Client: What chemical problem does this site pose?

Consultant: The target, a putative ABC-type ATPase from Rhizobiaceae, presents strands whose backbones need hydrogen-bond partners, among hydrophobic side chains bordered by acidic ones. A binder must cover the oily surface without stranding polar groups. Every structure and effect here comes from comparing computed predictions, with nothing measured.

Client: The target sequence is: MVLAGPNGAGKSSLYRTIRFAGEFVNADDIARGLRPDRPDDAAIEAGKIALERLDALVAAHDDFVYETTLSSHQSIRLLRAARDAGYAVLLVFVALQSADLHVLRVRQRVLQGGHSIPEAAIRRRYDKTFDQLQRAIPFCTAAEIYDNSGEDGPRHVASVGEGSVAVLHASENAFDLRIEACLRGAGCLFPV

The starting 64-residue minibinder is: MIIFFRKASPEEFRKIRKALYEALEEQGKSPADLSPAQFLQLFVKMFKNKGEDPEEVLKELLKQ

Backbone model:
Amino acid sequence: MVLAGPNGAGKSSLYRTIRFAGEFVNADDIARGLRPDRPDDAAIEAGKIALERLDALVAAHDDFVYETTLSSHQSIRLLRAARDAGYAVLLVFVALQSADLHVLRVRQRVLQGGHSIPEAAIRRRYDKTFDQLQRAIPFCTAAEIYDNSGEDGPRHVASVGEGSVAVLHASENAFDLRIEACLRGAGCLFPV
Amino acid sequence: MIIFFRKASPEEFRKIRKALYEALEEQGKSPADLSPAQFLQLFVKMFKNKGEDPEEVLKELLKQ
Repeated sequence: MVLAGPNGAGKSSLYRTIRFAGEFVNADDIARGLRPDRPDDAAIEAGKIALERLDALVAAHDDFVYETTLSSHQSIRLLRAARDAGYAVLLVFVALQSADLHVLRVRQRVLQGGHSIPEAAIRRRYDKTFDQLQRAIPFCTAAEIYDNSGEDGPRHVASVGEGSVAVLHASENAFDLRIEACLRGAGCLFPV
Repeated sequence: MIIFFRKASPEEFRKIRKALYEALEEQGKSPADLSPAQFLQLFVKMFKNKGEDPEEVLKELLKQ
């Protein structure tokens, strides 16, 4: 899964909030530490290190933040393990309305010093992102879903609590319909 | 992004989340009026400082 993170001032505020919530784990940061000039070459090793750290945090009963694209089966296993260990799990999902927008945002991020991702991989993962969201929802205590396609910052689309949709700001656009389909496919209950 | 809270029970999480949504409604607001960063800041504050009034925290956040 590819998540286009908030750009600009929202990211620095979010980062401060994340550090206050507990330890921050991000496989992309680990990959850059392993191979600063070619972090993509360290992606598998970085993923393994991140999962080992996350398992240790669950075993220690510590609060933590995991930034992830939800692209691996191990992420779903982690969610199940944390739920079974008594964690409250909040998912904050941010995506763009199209794969084209994700390609543009990654290109812009590379120009600003971020890591590169092949365009074909971004496009293949876009649909996978929604499949993974659907699989993740049942393991989360709550989820907040955002569309970050506009220039005015993230737009709230849905709030989910324990298998029930509390808020859905659905429109007829394809993104909002796709989110609704994911929530229905995850078995969420909707208000009448 | 996934936030894992173990030092608060799922029941405490639900109560805080409900209180935050009710405070938003009392201000004539909805979750749509908060960025992800604002929502997380408010939520983490309520978990870490359990004596705080959600309405007061929300008013301070929205001034910003």

Step 1 makes I to L at position 3, P to M at 36 and A to E at 37. Does that leave binding unchanged?

Consultant: No, predicted binding goes up, and this becomes the running best. In the binder's strand, L3 keeps isoleucine's contacts. In its second helix, M36 reaches target V92 and V94 as well as proline's partners Y146 and P154, while E37 only grazes the target. Methionine's longer hydrophobic reach may help, though no mutation is isolated.

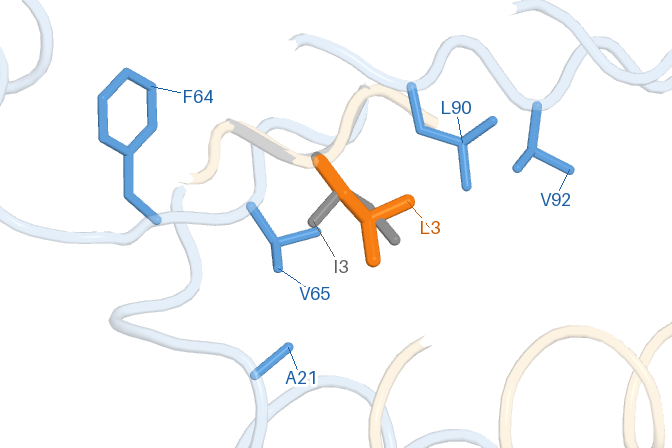
I to L at position 3 near target V65 and L90, with the old side chain gray, the new orange and target residues blue. In every panel, a dashed line is a polar contact in that particular model; a bond that most other predictions lack is treated as absent in the text.

Client: Is step 2, R to F at position 6 and F to Y at 43, better, worse or the same as the running best?

Consultant: Better, as predicted, and both carry forward. Binder F6 gives up arginine's contacts around target H61 and Y87 to lie against L90 and pair backbones with A88. Binder Y43 keeps target L90 and adds a hydrogen bond to E144, as its hydroxyl allows. The pose also shifts: binder M1 switches backbone partner from target V92 to T68, and the strand appears to slip by one residue, so credit is hard to assign.

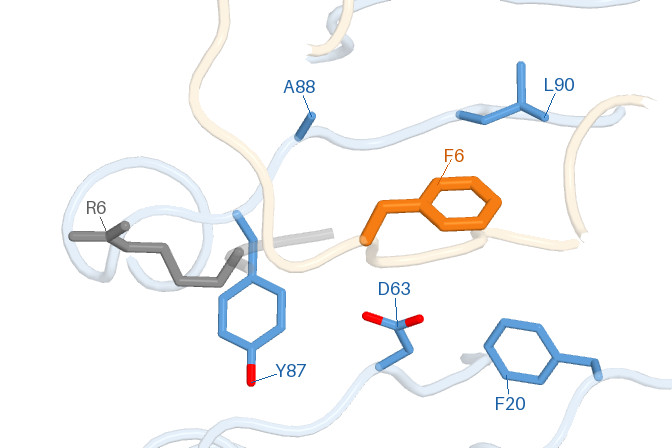
R to F at position 6 near target A88 and L90, with the old binder laid onto the new pose.

Client: With step 3, F to V at position 6 and A to R at 32, is binding tightened or loosened?

Consultant: Tightened, by the look of the prediction, and both join the running best. Binder V6 loses target L90 but keeps the backbone bond to A88, and valine generally suits strands. Binder loop residue R32 extends beyond target H169 to R155 and H156, bonding to the latter's backbone. That may outweigh placing two positive charges close together.

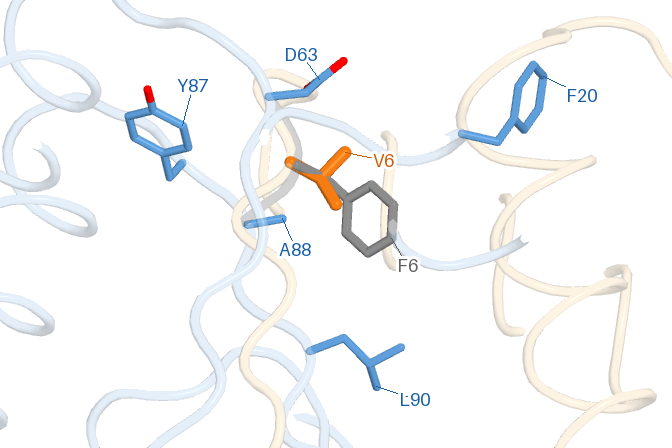
F to V at position 6, beside target A88 and L90.

Client: Does step 4, F to M at position 5 and E to D at 37, leave binding unchanged?

Consultant: No, predicted binding falls sharply. In the shifted strand, binder F5 occupies a pocket of target F64, L78, L79, A82, Y87 and V89. Methionine misses both leucines, probably filling it less well. Binder D37 meanwhile trades target L14 for hydrogen bonds to S13 and T17.

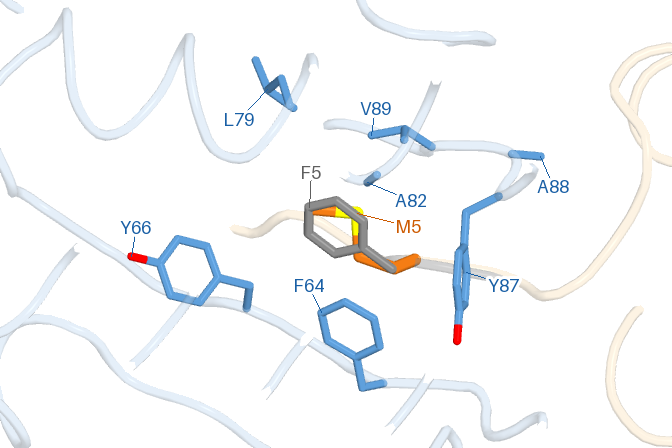
F to M at position 5, among target F64, L79, A82 and Y87.

Client: How does step 5, P to Y at position 31 and V to I at 44, compare with the running best?

Consultant: Far worse, in the prediction. Binder Y31 adds target S159 and V167, but I44 and K48 in the binder's second helix both lose target F20. The larger isoleucine may unseat that helix, or removing proline may loosen the preceding loop.

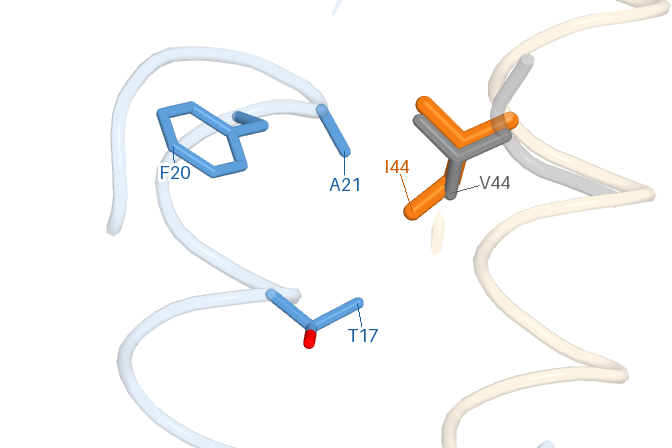
V to I at position 44, facing target T17, F20 and A21.

Client: With step 6, F to K at position 5 and P to K at 31, is binding tightened or loosened?

Consultant: Greatly loosened, as modelled. The variant cannot be placed reliably, so its contacts are unknown. Burying a charge in the pocket that held binder F5 would plausibly be costly.

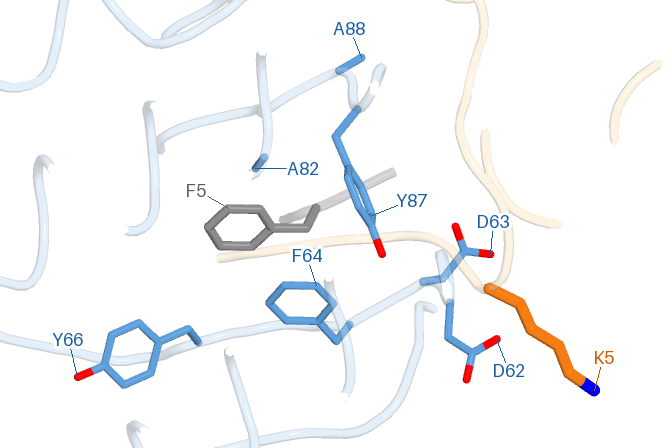
F to K at position 5 near target F64 and Y87, with the variant laid onto the earlier design's pose.

Client: Does step 7, L to I at position 3 and K to Y at 7, leave binding unchanged?

Consultant: No, computed binding drops a long way. Binder I3 adds target L70, and loop residue Y7 adds target G86 and Y87. However, binder I2 loses target L3 and I18. Isoleucine's branching near the backbone might disturb the strand's seating, but the contacts hardly explain so large a drop.

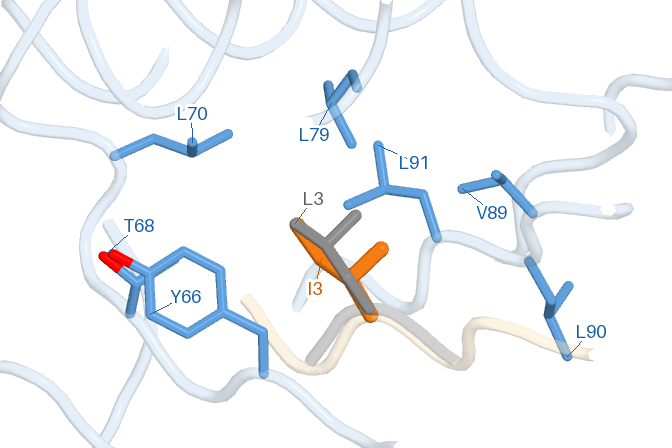
L to I at position 3, among target L70, L79 and L91.

Client: Is step 8, L to F at position 3 and F to W at 5, better, worse or the same?

Consultant: Predicted to be far worse. Both larger side chains keep the old partners and reach more, yet binder F4, between them, loses target I18 and V92. The added bulk may wedge the strand out of its fit, so touching more of the target need not help.

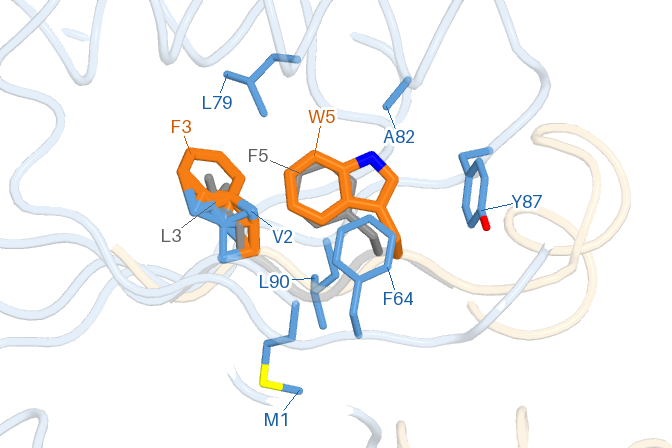
F to W at position 5 and L to F at 3, near target F64, L79 and Y87.

Client: Does step 9, K to R at position 7 and F to D at 13, tighten or loosen binding?

Consultant: It loosens it, going by the prediction. Binder R7 stays with target H61 and adds Y87. In the binder's first helix, D13 still meets target A88 and T141, but brings a negative charge near E162, where repulsion is likely. Binder Y43 also loses its hydrogen bond to target E144.

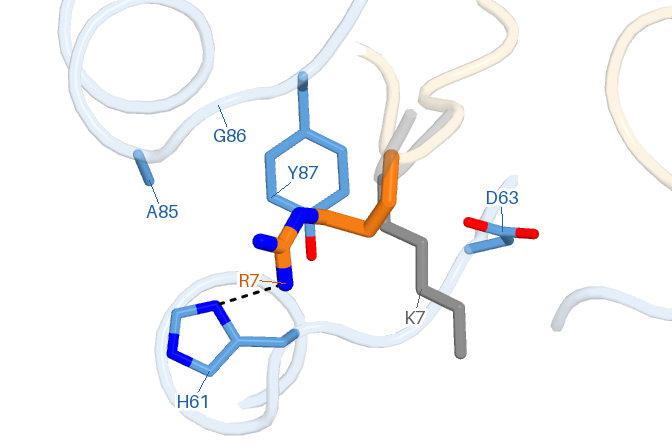
K to R at position 7, beside target H61, D63 and Y87.

Client: Step 10 makes V to F at position 6, Y to F at 21 and S to E at 30. Is binding unchanged?

Consultant: Yes, predicted binding is about the same, so the running best stays. Binder position 6 bonds to target A88 through its backbone either way, and position 30 remains peripheral. Binder F21 loses tyrosine's hydrogen bonds to target E144 and S159, suggesting they are dispensable or offset by other changes.

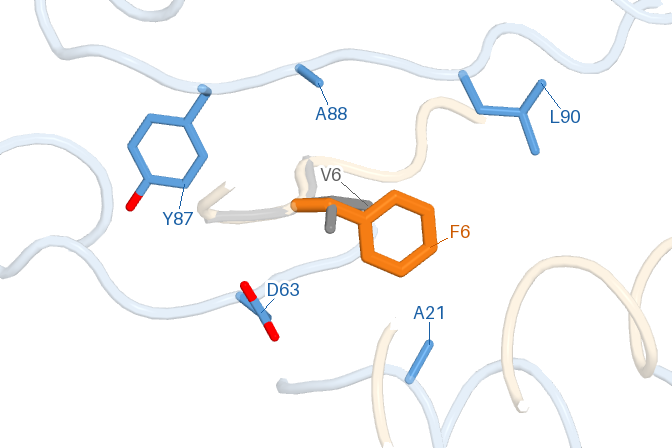
V to F at position 6, near target Y87, A88 and L90.

Client: Is step 11, F to W at position 5, S to Q at 9 and F to Y at 13, better, worse or the same?

Consultant: Much worse, as computed. Here binder W5 loses the backbone bond to target F64 and contact with L78, L79, A82 and V89, as though too big for the pocket. Binder Q9 finds no lasting partner where serine had little contact, and Y13 adds target A142.

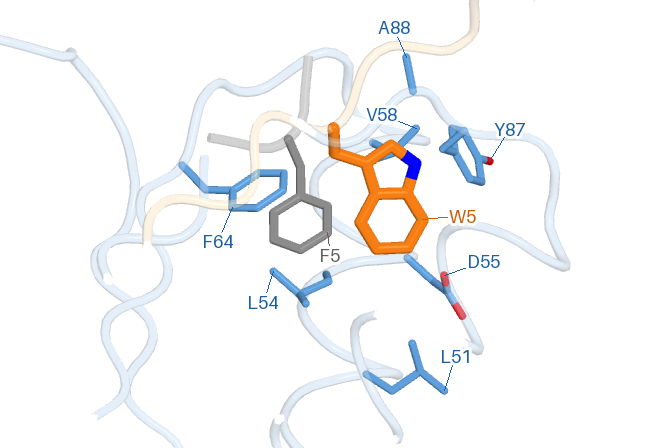
F to W at position 5, near target V58, F64 and Y87.

Client: With step 12, M to T at position 1 and R to N at 17, is binding tightened or loosened?

Consultant: Loosened, by the look of the model. Binder T1 keeps the backbone bond to target T68 but loses F93 and Q132. Binder N17, in the first helix, lacks arginine's salt bridge to target E144 and hydrogen bond to S159. Either shortening could be responsible.

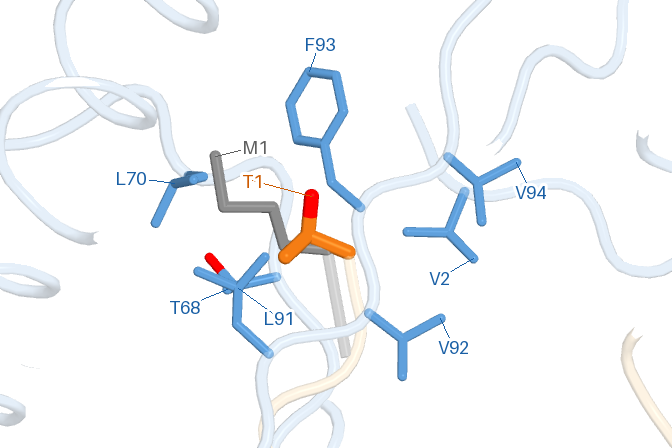
M to T at position 1, among target T68, L70, L91 and F93.

Client: Does step 13, F to M at position 4 and A to M at 8, leave binding unchanged?

Consultant: No, expected binding goes down. Binder M4 stays paired with target L90 but exchanges I18, A21, V65 and V92 for target M1 and F20. A flexible chain may cover this patch less well than a ring. Binder M8 adds a backbone bond to target G86, apparently not enough to compensate.

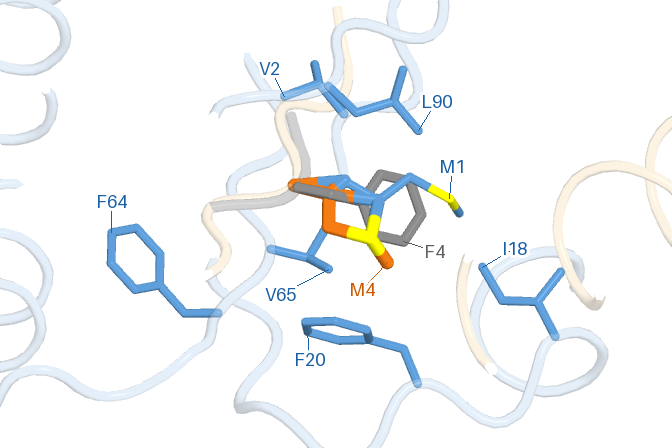
F to M at position 4, among target I18, F20, V65 and L90.

Client: How does step 14 compare, with M to H at position 1, F to L at 5 and K to R at 7?

Consultant: Far worse than the running best, in the prediction. Binder H1 finds new neighbours but loses target L91 and Q132, while binder R7 stays by target H61. Binder L5, like methionine earlier, misses target L78 and L79, suggesting that hydrophobicity alone is insufficient there.

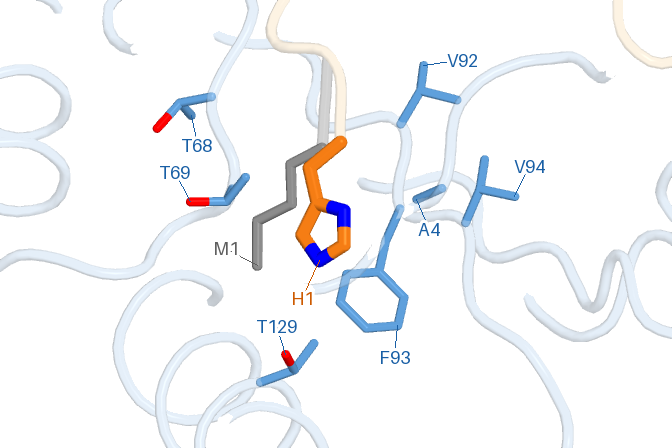
M to H at position 1, near target T68, F93 and T129.

Client: With step 15, I to A at position 2 and F to V at 13, is binding tightened or loosened?

Consultant: Predicted to be much loosened. Binder A2 keeps the backbone bond to target V92 but no longer reaches target L3 and I18. Binder V13 retains target T141 and loses A88. Both mutations remove hydrophobic bulk, probably leaving gaps.

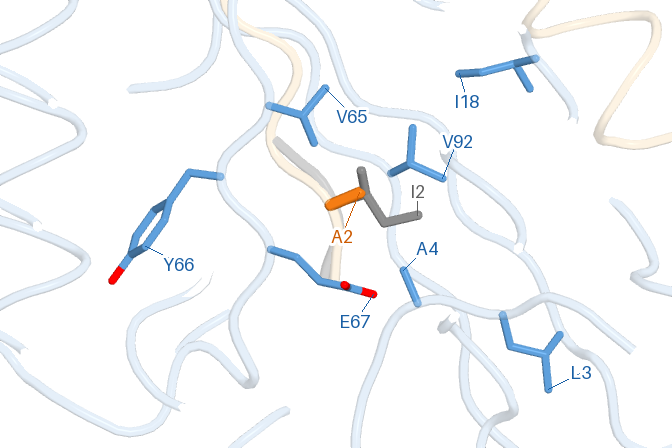
I to A at position 2, beside target L3, I18 and V92.

Client: Does step 16, I to R at position 2 and F to N at 5, leave binding unchanged?

Consultant: No, modelled binding falls steeply. Binder R2 holds no stable contact, N5 leaves the pocket for target D63, and binder L3 loses its backbone bond to target Y66. Polar side chains at these oily sites seem to undo the strand pairing itself.

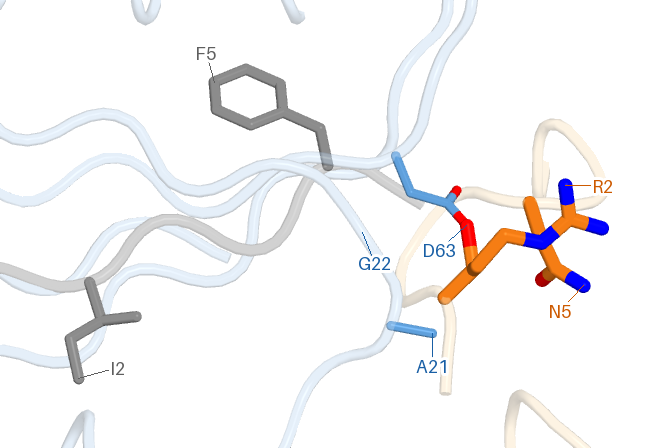
I to R at position 2 and F to N at 5 with target A21, G22 and D63, the old binder laid onto the new pose.

Client: Is step 17, P to L at position 10 and R to K at 17, better, worse or the same?

Consultant: Far worse, as predicted. Binder L10 rests against target E162, which proline only brushed. Binder K17 keeps the positive charge yet loses the links to target E144 and S159. As asparagine lost them too, arginine's reach and forked tip may matter, though neither mutation comes alone.

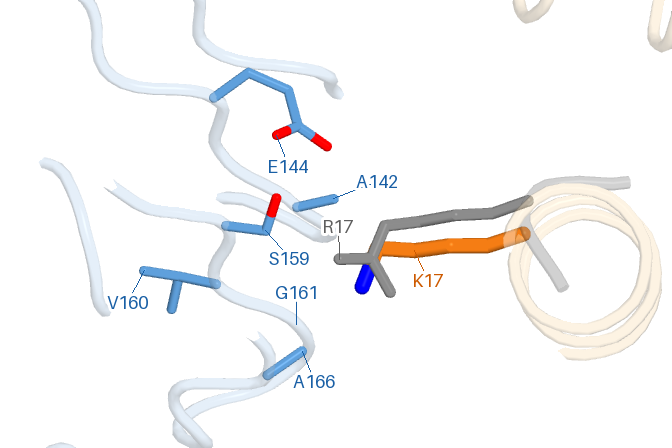
R to K at position 17, near target A142, E144 and S159.

Client: Which design is best overall?

Consultant: The one from step 3, predicted to bind far better than the start. It carries L3, V6, R32, M36, E37 and Y43, and reads: MILFFVKASPEEFRKIRKALYEALEEQGKSPRDLSMEQFLQLYVKMFKNKGEDPEEVLKELLKQ

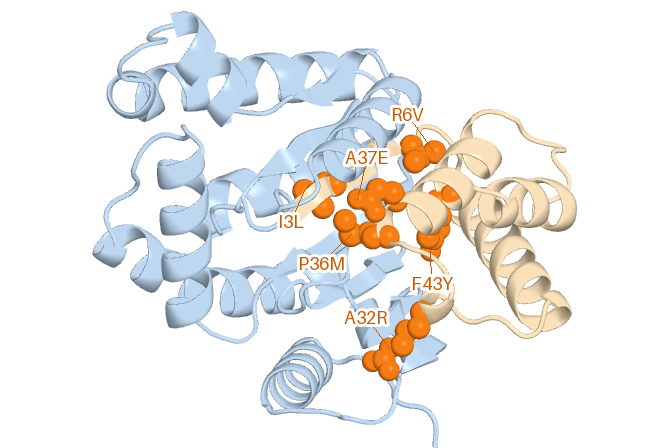
The whole final complex, with the target pale blue, the binder pale orange and side chains that differ from the start as orange spheres.

Client: What does this target want from a binder?

Consultant: The predictions favor a hydrophobic strand paired along both edges: binder positions 1, 3 and 5 with target T68, Y66 and F64, and positions 2, 4 and 6 with target V92, L90 and A88. They prefer methionine at 1, isoleucine at 2, leucine at 3 and phenylalanine at 4 and 5, while 6 seems to accept valine or phenylalanine. Every variant replacing F5 fares far worse, although mutations always come in groups, so individual preferences remain inferences.

Around the strand, they favor binder F13 against target A88, R17 and Y43 bonding to target E144, R32 reaching target H156, a long hydrophobic M36 by target V94, and a compact V44 against target F20. They argue against polar, smaller or oversized side chains in the strand's pockets, an acid near target E162, and treating lysine as a substitute for arginine at 17.